# Fitting an antibody to a dynein light chain

A phenylalanine stands out from a strand of the target, axonemal dynein light polypeptide 4-related protein, beside a helix bearing valines and a glutamate. The binder is an antibody Fv. All structures and binding outcomes here come from computation, not measurement.

Target: MNDDLQTETLDLIVSVVERCQGNLELSAKSLKEDMDKKTGPGWNVVIGENFSHSITYTKNMIFIYFGGNTGVLMWK

Starting design: VH: QVQLQQPGADLVRPGVSVKLSCKASGYTFTNHRFNWVKQRPGQGLEWIGMINPGSGTTRLSQKFKDKATLTVDKSSSTAYMQLSSPTSEDSAVYYCARNPFPFQELDYWGQGTLVTVSA VL: DIVLTQSPASLTVSLGQRATISCRASKSLIEFGLSFLEWYQQKPGQPPKLLIYRGKKLASGIPARFSGSGSRTDFTLTINPVEADDVATYYCQQSQELPLTFGGGTKLEIK

The predicted pose of the binder on its target:
Amino acid sequence: MNDDLQTETLDLIVSVVERCQGNLELSAKSLKEDMDKKTGPGWNVVIGENFSHSITYTKNMIFIYFGGNTGVLMWK
Amino acid sequence: QVQLQQPGADLVRPGVSVKLSCKASGYTFTNHRFNWVKQRPGQGLEWIGMINPGSGTTRLSQKFKDKATLTVDKSSSTAYMQLSSPTSEDSAVYYCARNPFPFQELDYWGQGTLVTVSA
Amino acid sequence: DIVLTQSPASLTVSLGQRATISCRASKSLIEFGLSFLEWYQQKPGQPPKLLIYRGKKLASGIPARFSGSGSRTDFTLTINPVEADDVATYYCQQSQELPLTFGGGTKLEIK
């Protein structure tokens, strides 16, 4: 994932979660929709606590673990 | 409007467990974690722990692992903290507060419950 | 655990002046380009109230005379101008990792 997309994605995560008032299901749905509009369809989003992952992606993946507690995993 | 409602006071006998409540309204109960914070008279703030009301997952500070138990009742939108074996050291104001996912700032606080442990 | 050291412990200012409160963290609070430091105001007999979150963002309903600045380990709450309603104790908090920890507090008084 290139630096510009990474920065834009981080900003989007913050804004979407705030807009969704902490609703993680709605946040994940909105993040996917916004990323699909931005870069084309095929984004996947997982938000939660205490998970591990093993995923296959073509060229874009981001995994952020806020406070060692809440993870946001996005890939395409 | 967001509200976290706590009883104002609770008088507790030493050794008799007490269960503090925090009723949430004005938002979807499962969208924020509940936190408990202790403040002894004239002293600072001390984080006790948090609970995710959707999953029931809890995190406690090490100091309170044997003192506090956190639970929720989704049907009444209420978070609880049980203090086991209270002593005079447990006399304090106990606040509930919420934090938004995925962040951990405490954006709304209850009014606090004054717990007084006496003989 | 992340230790937060606030200074000064108490502060007396005149109405209309600037008040500056410092918070120093035992490790960097910068992660993902975000600051994980909060400021709270607590008046006697009341719960803490969030003023500033993520280092510099103003909480809802908080007047613009409150501002947060700083980076890494050194953070500042500025109140300018100070009004009579600002008599309170101010706490910093780190939100980067559990356990959440607070500074020792700074009591603001008006002379």
């Amino acid at each position: 994932m290139n630096d510009d997309l990474q920065t834009e994605t981080l900003d989007l995560i913050v804004s979407v979660v705030e807009r969704c008032q902490g609703n993680l299901e709605l946040s994940a749905k909105s993040l996917k929709e916004d990323m699909d509009k931005k870069t084309g369809p095929g984004w996947n989003v997982v938000i939660g606590e205490n998970f591990s992952h093993s995923i296959t992606y073509t060229k874009n993946m981001i995994f952020i673990y806020f406070g060692g507690n809440t993870g946001v995993l996005m890939w395409k | 409007q967001v509200q976290l409602q706590q009883p104002g006071a609770d008088l507790v006998r030493p050794g008799v467990s007490v269960k503090l409540s925090c009723k949430a309204s004005g938002y979807t109960f499962t969208n924020h974690r509940f936190n408990w914070v202790k403040q002894r008279p004239g002293q600072g703030l001390e984080w006790i722990g948090m609970i995710n009301p959707g999953s029931g997952t809890t995190r406690l500070s090490q100091k309170f692992k044997d003192k506090a138990t956190l639970t929720v009742d989704k049907s009444s939108s209420t978070a609880y903290m049980q203090l086991s074996s209270p002593t005079s050291e447990d006399s304090a104001v106990y606040y509930c507060a919420r934090n938004p996912f995925p962040f951990q700032e405490l954006d709304y606080w209850g009014q606090g419950t004054l717990v007084t442990v006496s003989a | 655990d992340i230790v937060l050291t606030q200074s000064p412990a108490s502060l007396t200012v005149s109405l209309g002046q600037r008040a500056t409160i410092s918070c120093r963290a035992s490790k960097s609070l910068i992660e993902f380009g975000l600051s994980f430091l909060e400021w709270y105001q607590q008046k006697p007999g009341q719960p803490p109230k969030l003023l500033i979150y993520r280092g510099k963002k103003l909480a809802s309903g908080i007047p613009a005379r409150f501002s947060g600045s700083g980076s890494r380990t050194d953070f500042t709450l500025t109140i300018n101008p100070v009004e009579a309603d600002d008599v309170a104790t101010y706490y910093c908090q780190q939100s980067q990792e559990l356990p959440l920890t607070f500074g020792g507090g700074t009591k603001l008084e008006i002379k």

HC and LC mark the binder's heavy and light chains, each numbered sequentially; unprefixed residues belong to the target. Initially, HC Pro102 and HC Phe103 in CDR-H3 pack against Phe66 and the helix, while HC Arg33 and LC Arg54 form salt bridges with Glu49 and Glu18, respectively. Each round modifies the reference, the best design so far.

## Round 1

Problem: Does HC Pro100Met/Pro102Leu improve interface complementarity?

Solution: Yes, predicted binding improves, making this the reference. HC Met100 reaches Val17, which the proline does not steadily touch. HC Leu102 keeps Val17, Phe66 and Thr70 and adds Val72, although LC Phe36 loosens from Phe66. Both longer side chains plausibly fill the hydrophobic space between helix and sheet.

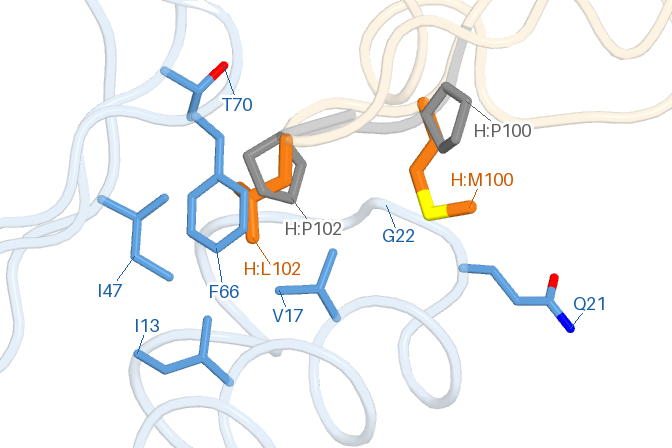
HC Pro100Met/Pro102Leu near Val17, Phe66 and Thr70, with old side chains gray, new ones orange and target residues blue. Each close-up shows one of several predicted models, with close polar atoms joined by dashes; only those that persist from model to model count as bonds in the text.

## Round 2

Problem: Is HC Phe103Leu/LC Ser95Ala a stronger binder than the reference?

Solution: No, it is predicted to be far weaker, with no reliable pose. In the reference, HC Phe103 covers Val14 and Phe66, and LC Ser95 grazes Gly67. Either replacement could be responsible.

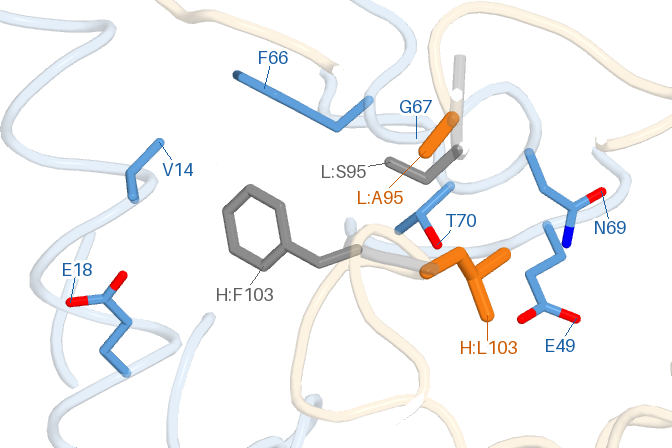
HC Phe103Leu/LC Ser95Ala near Val14, Phe66 and Gly67.

## Round 3

Problem: Does HC Arg33Tyr/Phe103Leu compromise binding?

Solution: Yes, the model says it does. In CDR-H1, HC Tyr33 trades the Glu49 salt bridge and Thr70 hydrogen bond for hydrogen bonds to Glu49 and Asn69. HC Leu103 keeps Phe66 but releases Val14, and neighboring loop residues leave Leu24 and Val72, suggesting poorer packing in this setting.

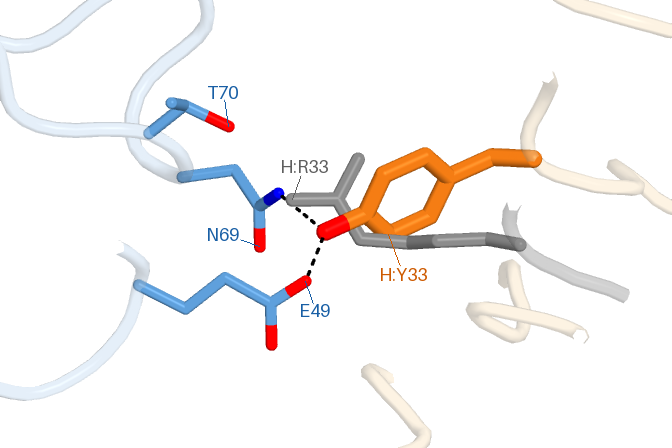
HC Arg33Tyr beside Glu49, Asn69 and Thr70.

## Round 4

Problem: Does HC Asn31Leu/Leu102His strengthen binding?

Solution: No, predicted binding gets much weaker, and placement becomes uncertain. HC Asn31 normally rests on Gly22 and Asn23. Polar histidine may suit the hydrophobic surroundings of HC Leu102 poorly, but the effects are not separated.

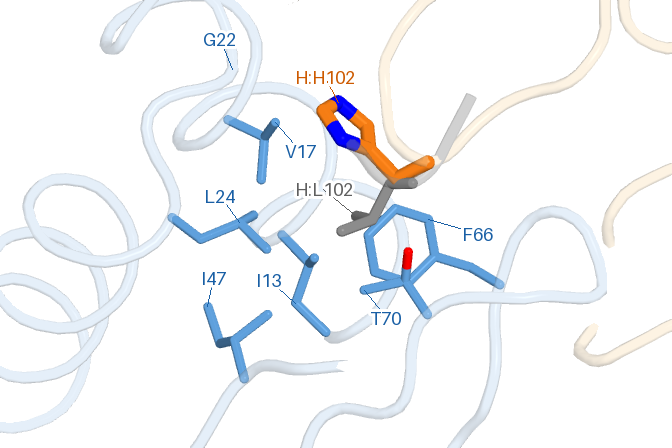
HC Leu102His near Val17, Ile47 and Phe66.

## Round 5

Problem: Does LC Tyr53Arg/Glu97Asp enhance binding?

Solution: No, computed binding is essentially unaltered, and the reference stays. Framework LC Arg53 turns a glancing Glu18 contact into a salt bridge, while LC Asp97 remains peripheral, near Gly67 and Gly68. LC Phe36 and LC Leu98 gain packing, but HC Leu102 loses Val72, perhaps offsetting the gains.

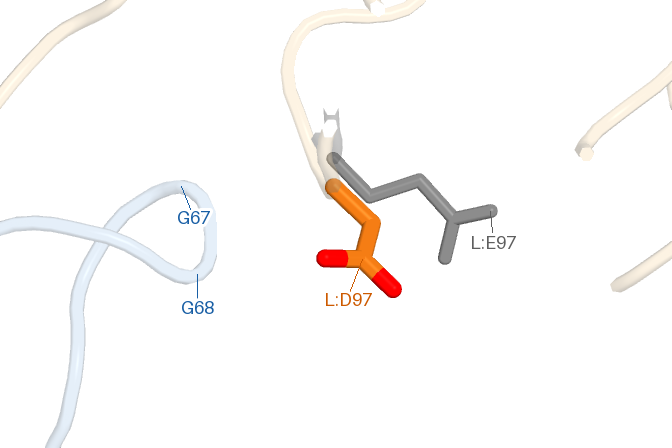
LC Glu97Asp beside Gly67 and Gly68.

## Round 6

Problem: Does HC Leu102Ala/LC Ser95Pro improve interface complementarity?

Solution: No, predicted binding worsens sharply, leaving no dependable pose. Alanine probably underfills the space leucine occupies between Val17 and Val72; proline could also distort CDR-L3 near Gly67.

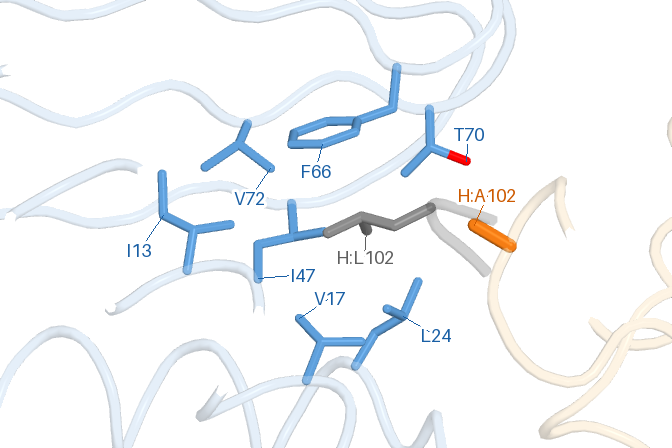
HC Leu102Ala overlaid on the earlier pose, near Val17, Phe66 and Val72.

## Round 7

Problem: Is HC Leu102Glu/LC Tyr53Leu a stronger binder?

Solution: No, it is modeled as far weaker and cannot be placed reliably. LC Tyr53 only brushes Glu18, so the likelier cause is glutamate: burying charge against Val17 and Phe66 is costly.

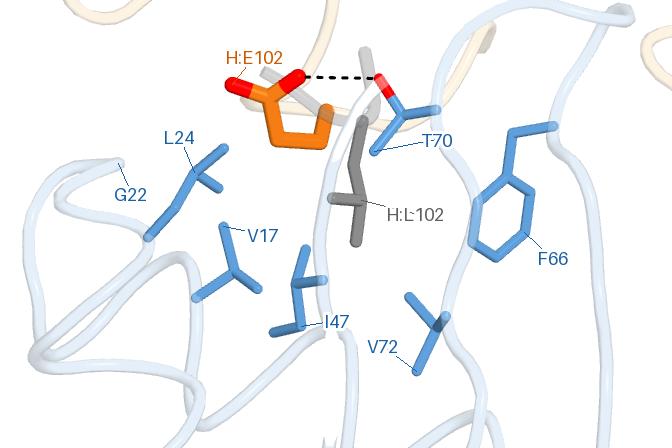
HC Leu102Glu near Val17, Phe66 and Val72.

## Round 8

Problem: Does HC Arg33Gly/Asn52Tyr/Ser55Trp/LC Phe32Gln compromise binding?

Solution: Yes, severely in the prediction, and no pose is convincing. The HC replacements remove the side chains that form a salt bridge and hydrogen bond with Glu49, and add bulk nearby. The LC replacement removes a ring covering Leu10 and Ile64. Blame cannot be apportioned.

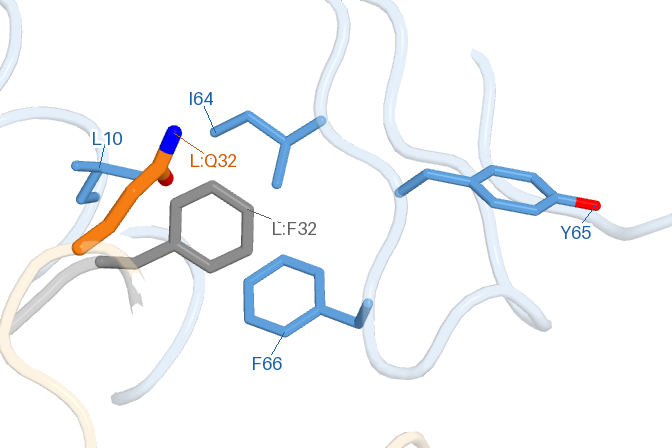
LC Phe32Gln overlaid on the earlier pose, near Leu10, Ile64 and Phe66.

## Round 9

Problem: Does HC Arg59Ile/LC Phe32Lys/Ser95Leu/Leu98His strengthen binding?

Solution: No, expected binding gets weaker. HC Ile59 cannot make the arginine's hydrogen bond to Asn50, and LC Lys32 keeps Ile64 but loses Leu10. Both CDR-L3 replacements stay marginal near Gly67, while HC Phe101 shifts from Leu24 toward the helix. The lost contacts may outweigh the new ones.

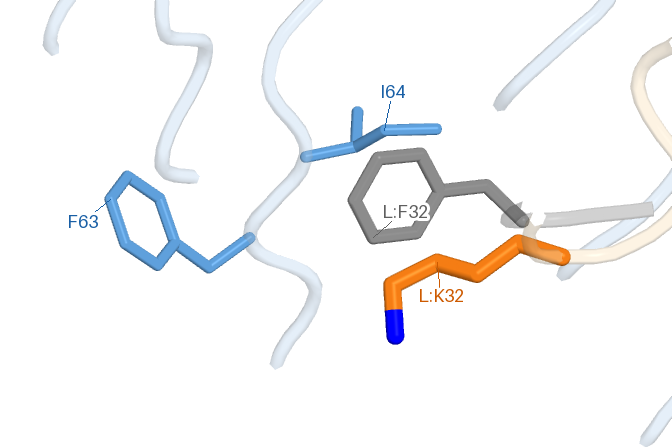
LC Phe32Lys near Phe63 and Ile64, with the old binder overlaid on the new pose.

## Round 10

Problem: Does HC Arg59Ser/LC Phe36Tyr enhance binding?

Solution: No, it reduces predicted binding. HC Ser59 loses the Asn50 hydrogen bond, probably being too short, and LC Tyr36 moves from skimming Phe66 to resting on Gly67. HC Leu102 leaves Val72; new contacts with Thr70 and Leu10 apparently do not compensate.

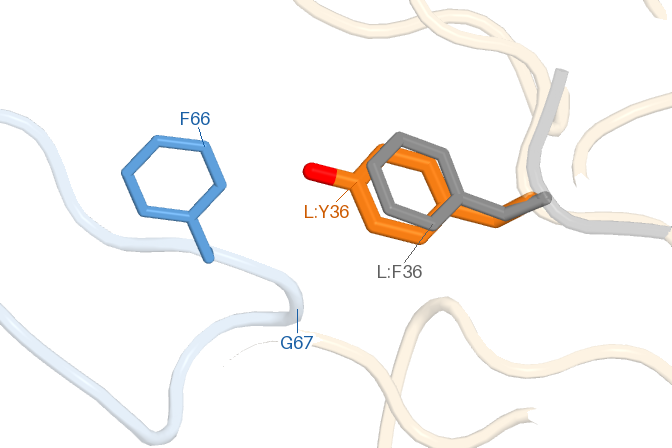
LC Phe36Tyr beside Phe66 and Gly67.

## Round 11

Problem: Does HC Ser55Gly/LC Phe36Thr improve interface complementarity?

Solution: No, modeled binding worsens. The smaller residues give up light contacts with Glu49 and Phe66, respectively. Although LC Glu31 gains a hydrogen bond to the Gly67 backbone, CDR-H3 loses Leu24 and Val72, so the cost may be indirect.

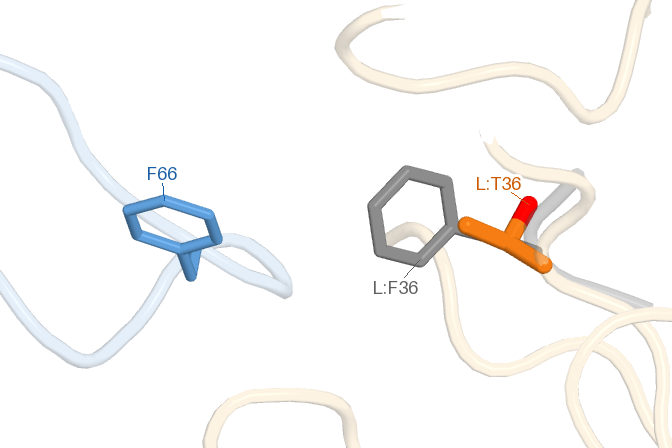
LC Phe36Thr near Phe66.

## Round 12

Problem: Is HC Leu102Val/LC Gln96His a stronger binder?

Solution: No, it is predicted to be about equivalent, so the reference stays. HC Val102 drops Thr70 and Val72 but holds Val17 and Phe66, suggesting that a shorter branched hydrophobe can suffice. LC His96, like glutamine, skims Gly67 and Gly68, and LC Leu98 gains Asn69.

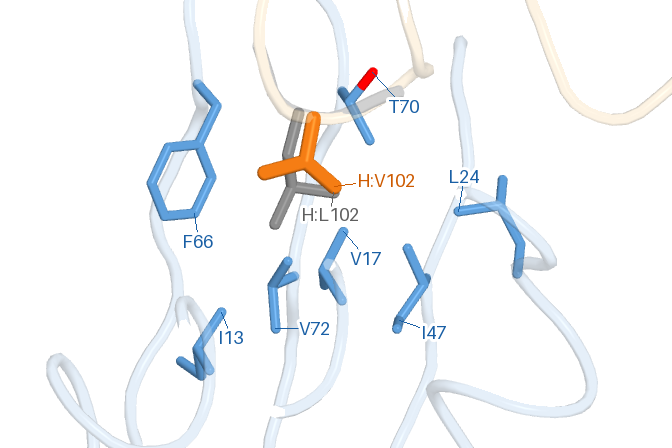
HC Leu102Val near Val17, Phe66 and Val72.

## Round 13

Problem: Does HC Arg59Leu/Leu102Asp compromise binding?

Solution: Yes, predicted binding falls steeply, with no trustworthy pose. Leucine cannot supply the Asn50 hydrogen bond, and aspartate, like glutamate earlier, probably clashes chemically with the nonpolar patch around Val17 and Phe66.

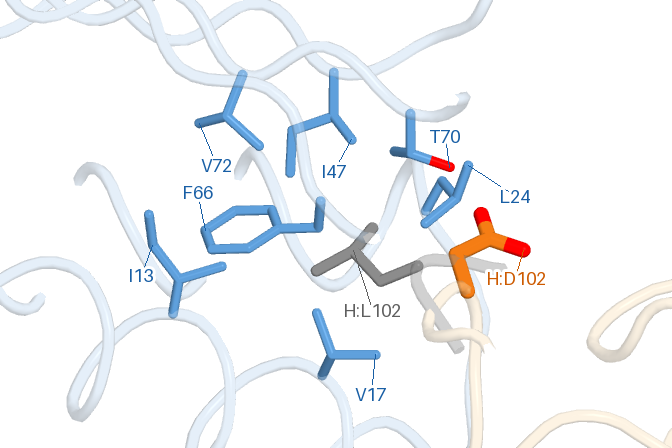
HC Leu102Asp near Val17, Phe66 and Val72.

## Round 14

Problem: Does HC Thr57Asn/Phe101Pro strengthen binding?

Solution: Yes, it strengthens computed binding and becomes the reference. HC Asn57 brings CDR-H2 into light contact with Glu49, where threonine has no steady partner. HC Pro101 keeps Leu24 and adds Gly22, although HC Arg33 loses its Thr70 hydrogen bond. Proline may stiffen the loop in a useful shape, but either replacement could contribute.

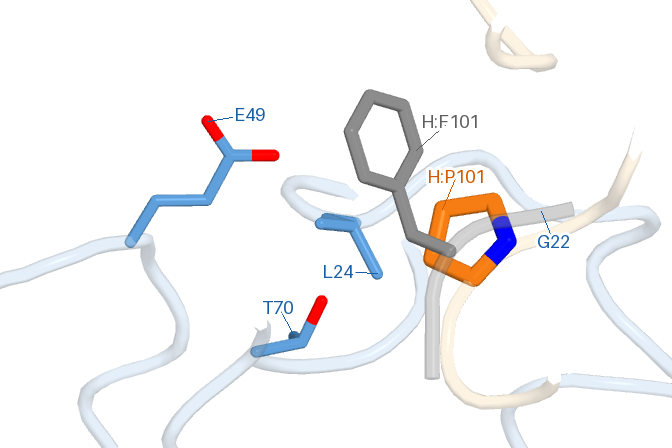
HC Phe101Pro near Gly22 and Leu24.

## Round 15

Problem: Does LC Gln96Thr/Glu97Leu enhance binding?

Solution: No, it reduces expected binding. LC Thr96 still brushes Gly67 and Gly68, while LC Leu97 loses a faint Gly67 contact. These small differences do not explain the result.

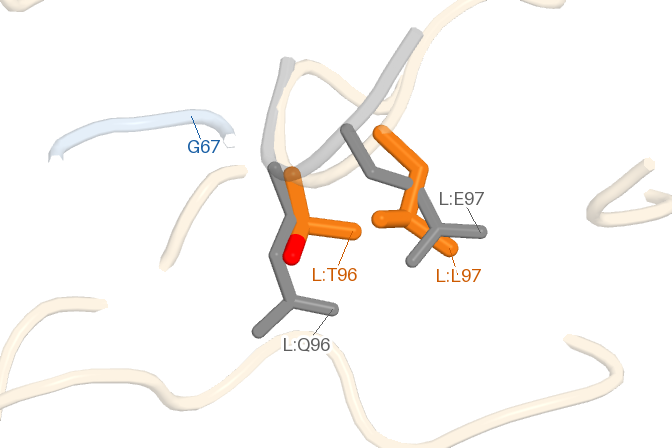
LC Gln96Thr/Glu97Leu near Gly67.

## Round 16

Problem: Does HC Leu102Met/Phe103Leu improve interface complementarity?

Solution: No, predicted binding worsens. HC Met102 keeps leucine's contacts and reaches Val72, but HC Leu103 exchanges Phe66 for Glu18 while retaining Val14. HC Gln104 takes over the Asn69 hydrogen bond from HC Arg59, and HC Glu105 approaches the like-charged Glu18. Several of these shifts could contribute.

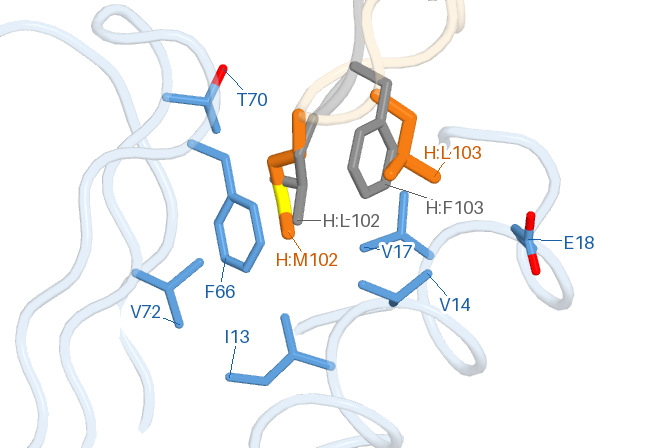
HC Leu102Met/Phe103Leu near Val14, Glu18 and Phe66.

## Round 17

Problem: Is HC Met50Val/Leu102Ala a stronger binder?

Solution: No, it is modeled as far weaker. HC Val50 loses a slight Asn69 contact, HC Ala102 keeps Val17 and Phe66 but not Thr70, and HC Asn31 releases Gln21 and Gly22. Despite new packing nearby, alanine again looks too small.

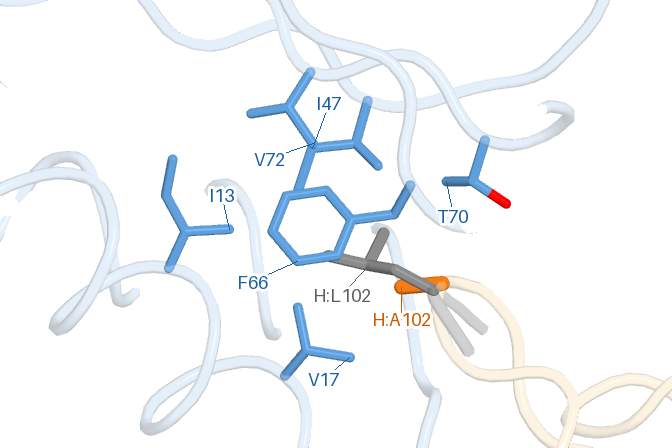
HC Leu102Ala near Val17, Phe66 and Thr70.

## Round 18

Problem: Does HC His32Tyr/Arg33Tyr/Ser55Thr/Phe103Leu compromise binding?

Solution: No, it is a predicted improvement and becomes the reference. HC Tyr32 packs against Gln21, which histidine only grazes. HC Tyr33 replaces the salt bridge with hydrogen bonds to Glu49 and Asn69, and HC Thr55 stays marginal at Glu49. HC Leu103 moves from Phe66 to Glu18, keeping Val14. LC Phe32 gains Tyr65, though HC Glu105 nears Glu18 and contacts with Gly22 and Gly67 lapse. Since HC Arg33Tyr/Phe103Leu fares worse in round 3, the accompanying replacements or those from round 14 probably matter.

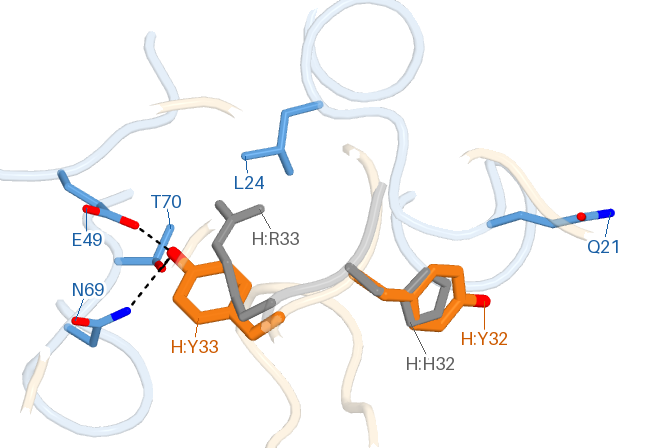
HC His32Tyr/Arg33Tyr near Gln21, Glu49 and Asn69.

## What the target wants

The best design combines rounds 1, 14 and 18. Its predicted binding far exceeds the starting design's, with moderate confidence in the modeled interface.

Final design: VH: QVQLQQPGADLVRPGVSVKLSCKASGYTFTNYYFNWVKQRPGQGLEWIGMINPGTGNTRLSQKFKDKATLTVDKSSSTAYMQLSSPTSEDSAVYYCARNMPLLQELDYWGQGTLVTVSA VL: DIVLTQSPASLTVSLGQRATISCRASKSLIEFGLSFLEWYQQKPGQPPKLLIYRGKKLASGIPARFSGSGSRTDFTLTINPVEADDVATYYCQQSQELPLTFGGGTKLEIK

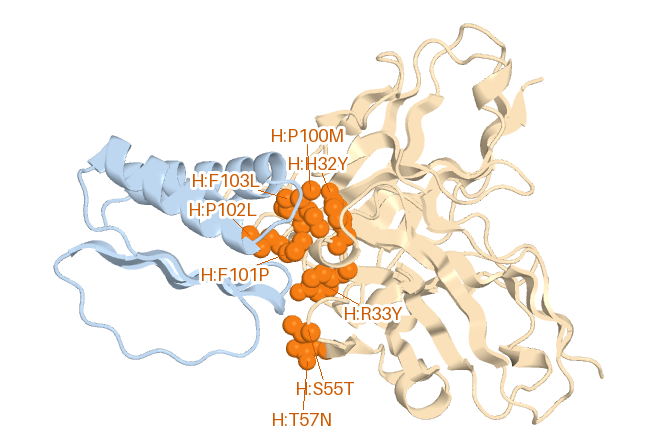
The final complex, with the target pale blue, the binder pale orange and side chains differing from the start as orange spheres.

The predictions favor a hydrophobic CDR-H3 between helix and sheet: HC Met100 on Val17, HC Pro101 on Gly22 and Leu24, HC Leu102 on Phe66, Thr70 and Val72, and leucine or phenylalanine at HC 103 on Val14, depending on context. Aromatic LC Phe32 covers Leu10 and Ile64 through Phe66.

Around this core, they favor HC Tyr32 against Gln21 and hydrogen-bonding side chains at HC 33, 52, 57 and 59 facing Glu49 and Asn69. LC Arg54 pairs with Glu18; an additional salt bridge there brings no evident gain.

Although no replacement is tested alone, the predictions argue against alanine, histidine or acidic residues at HC 102, and against giving up HC Arg59, LC Phe32 or LC Phe36.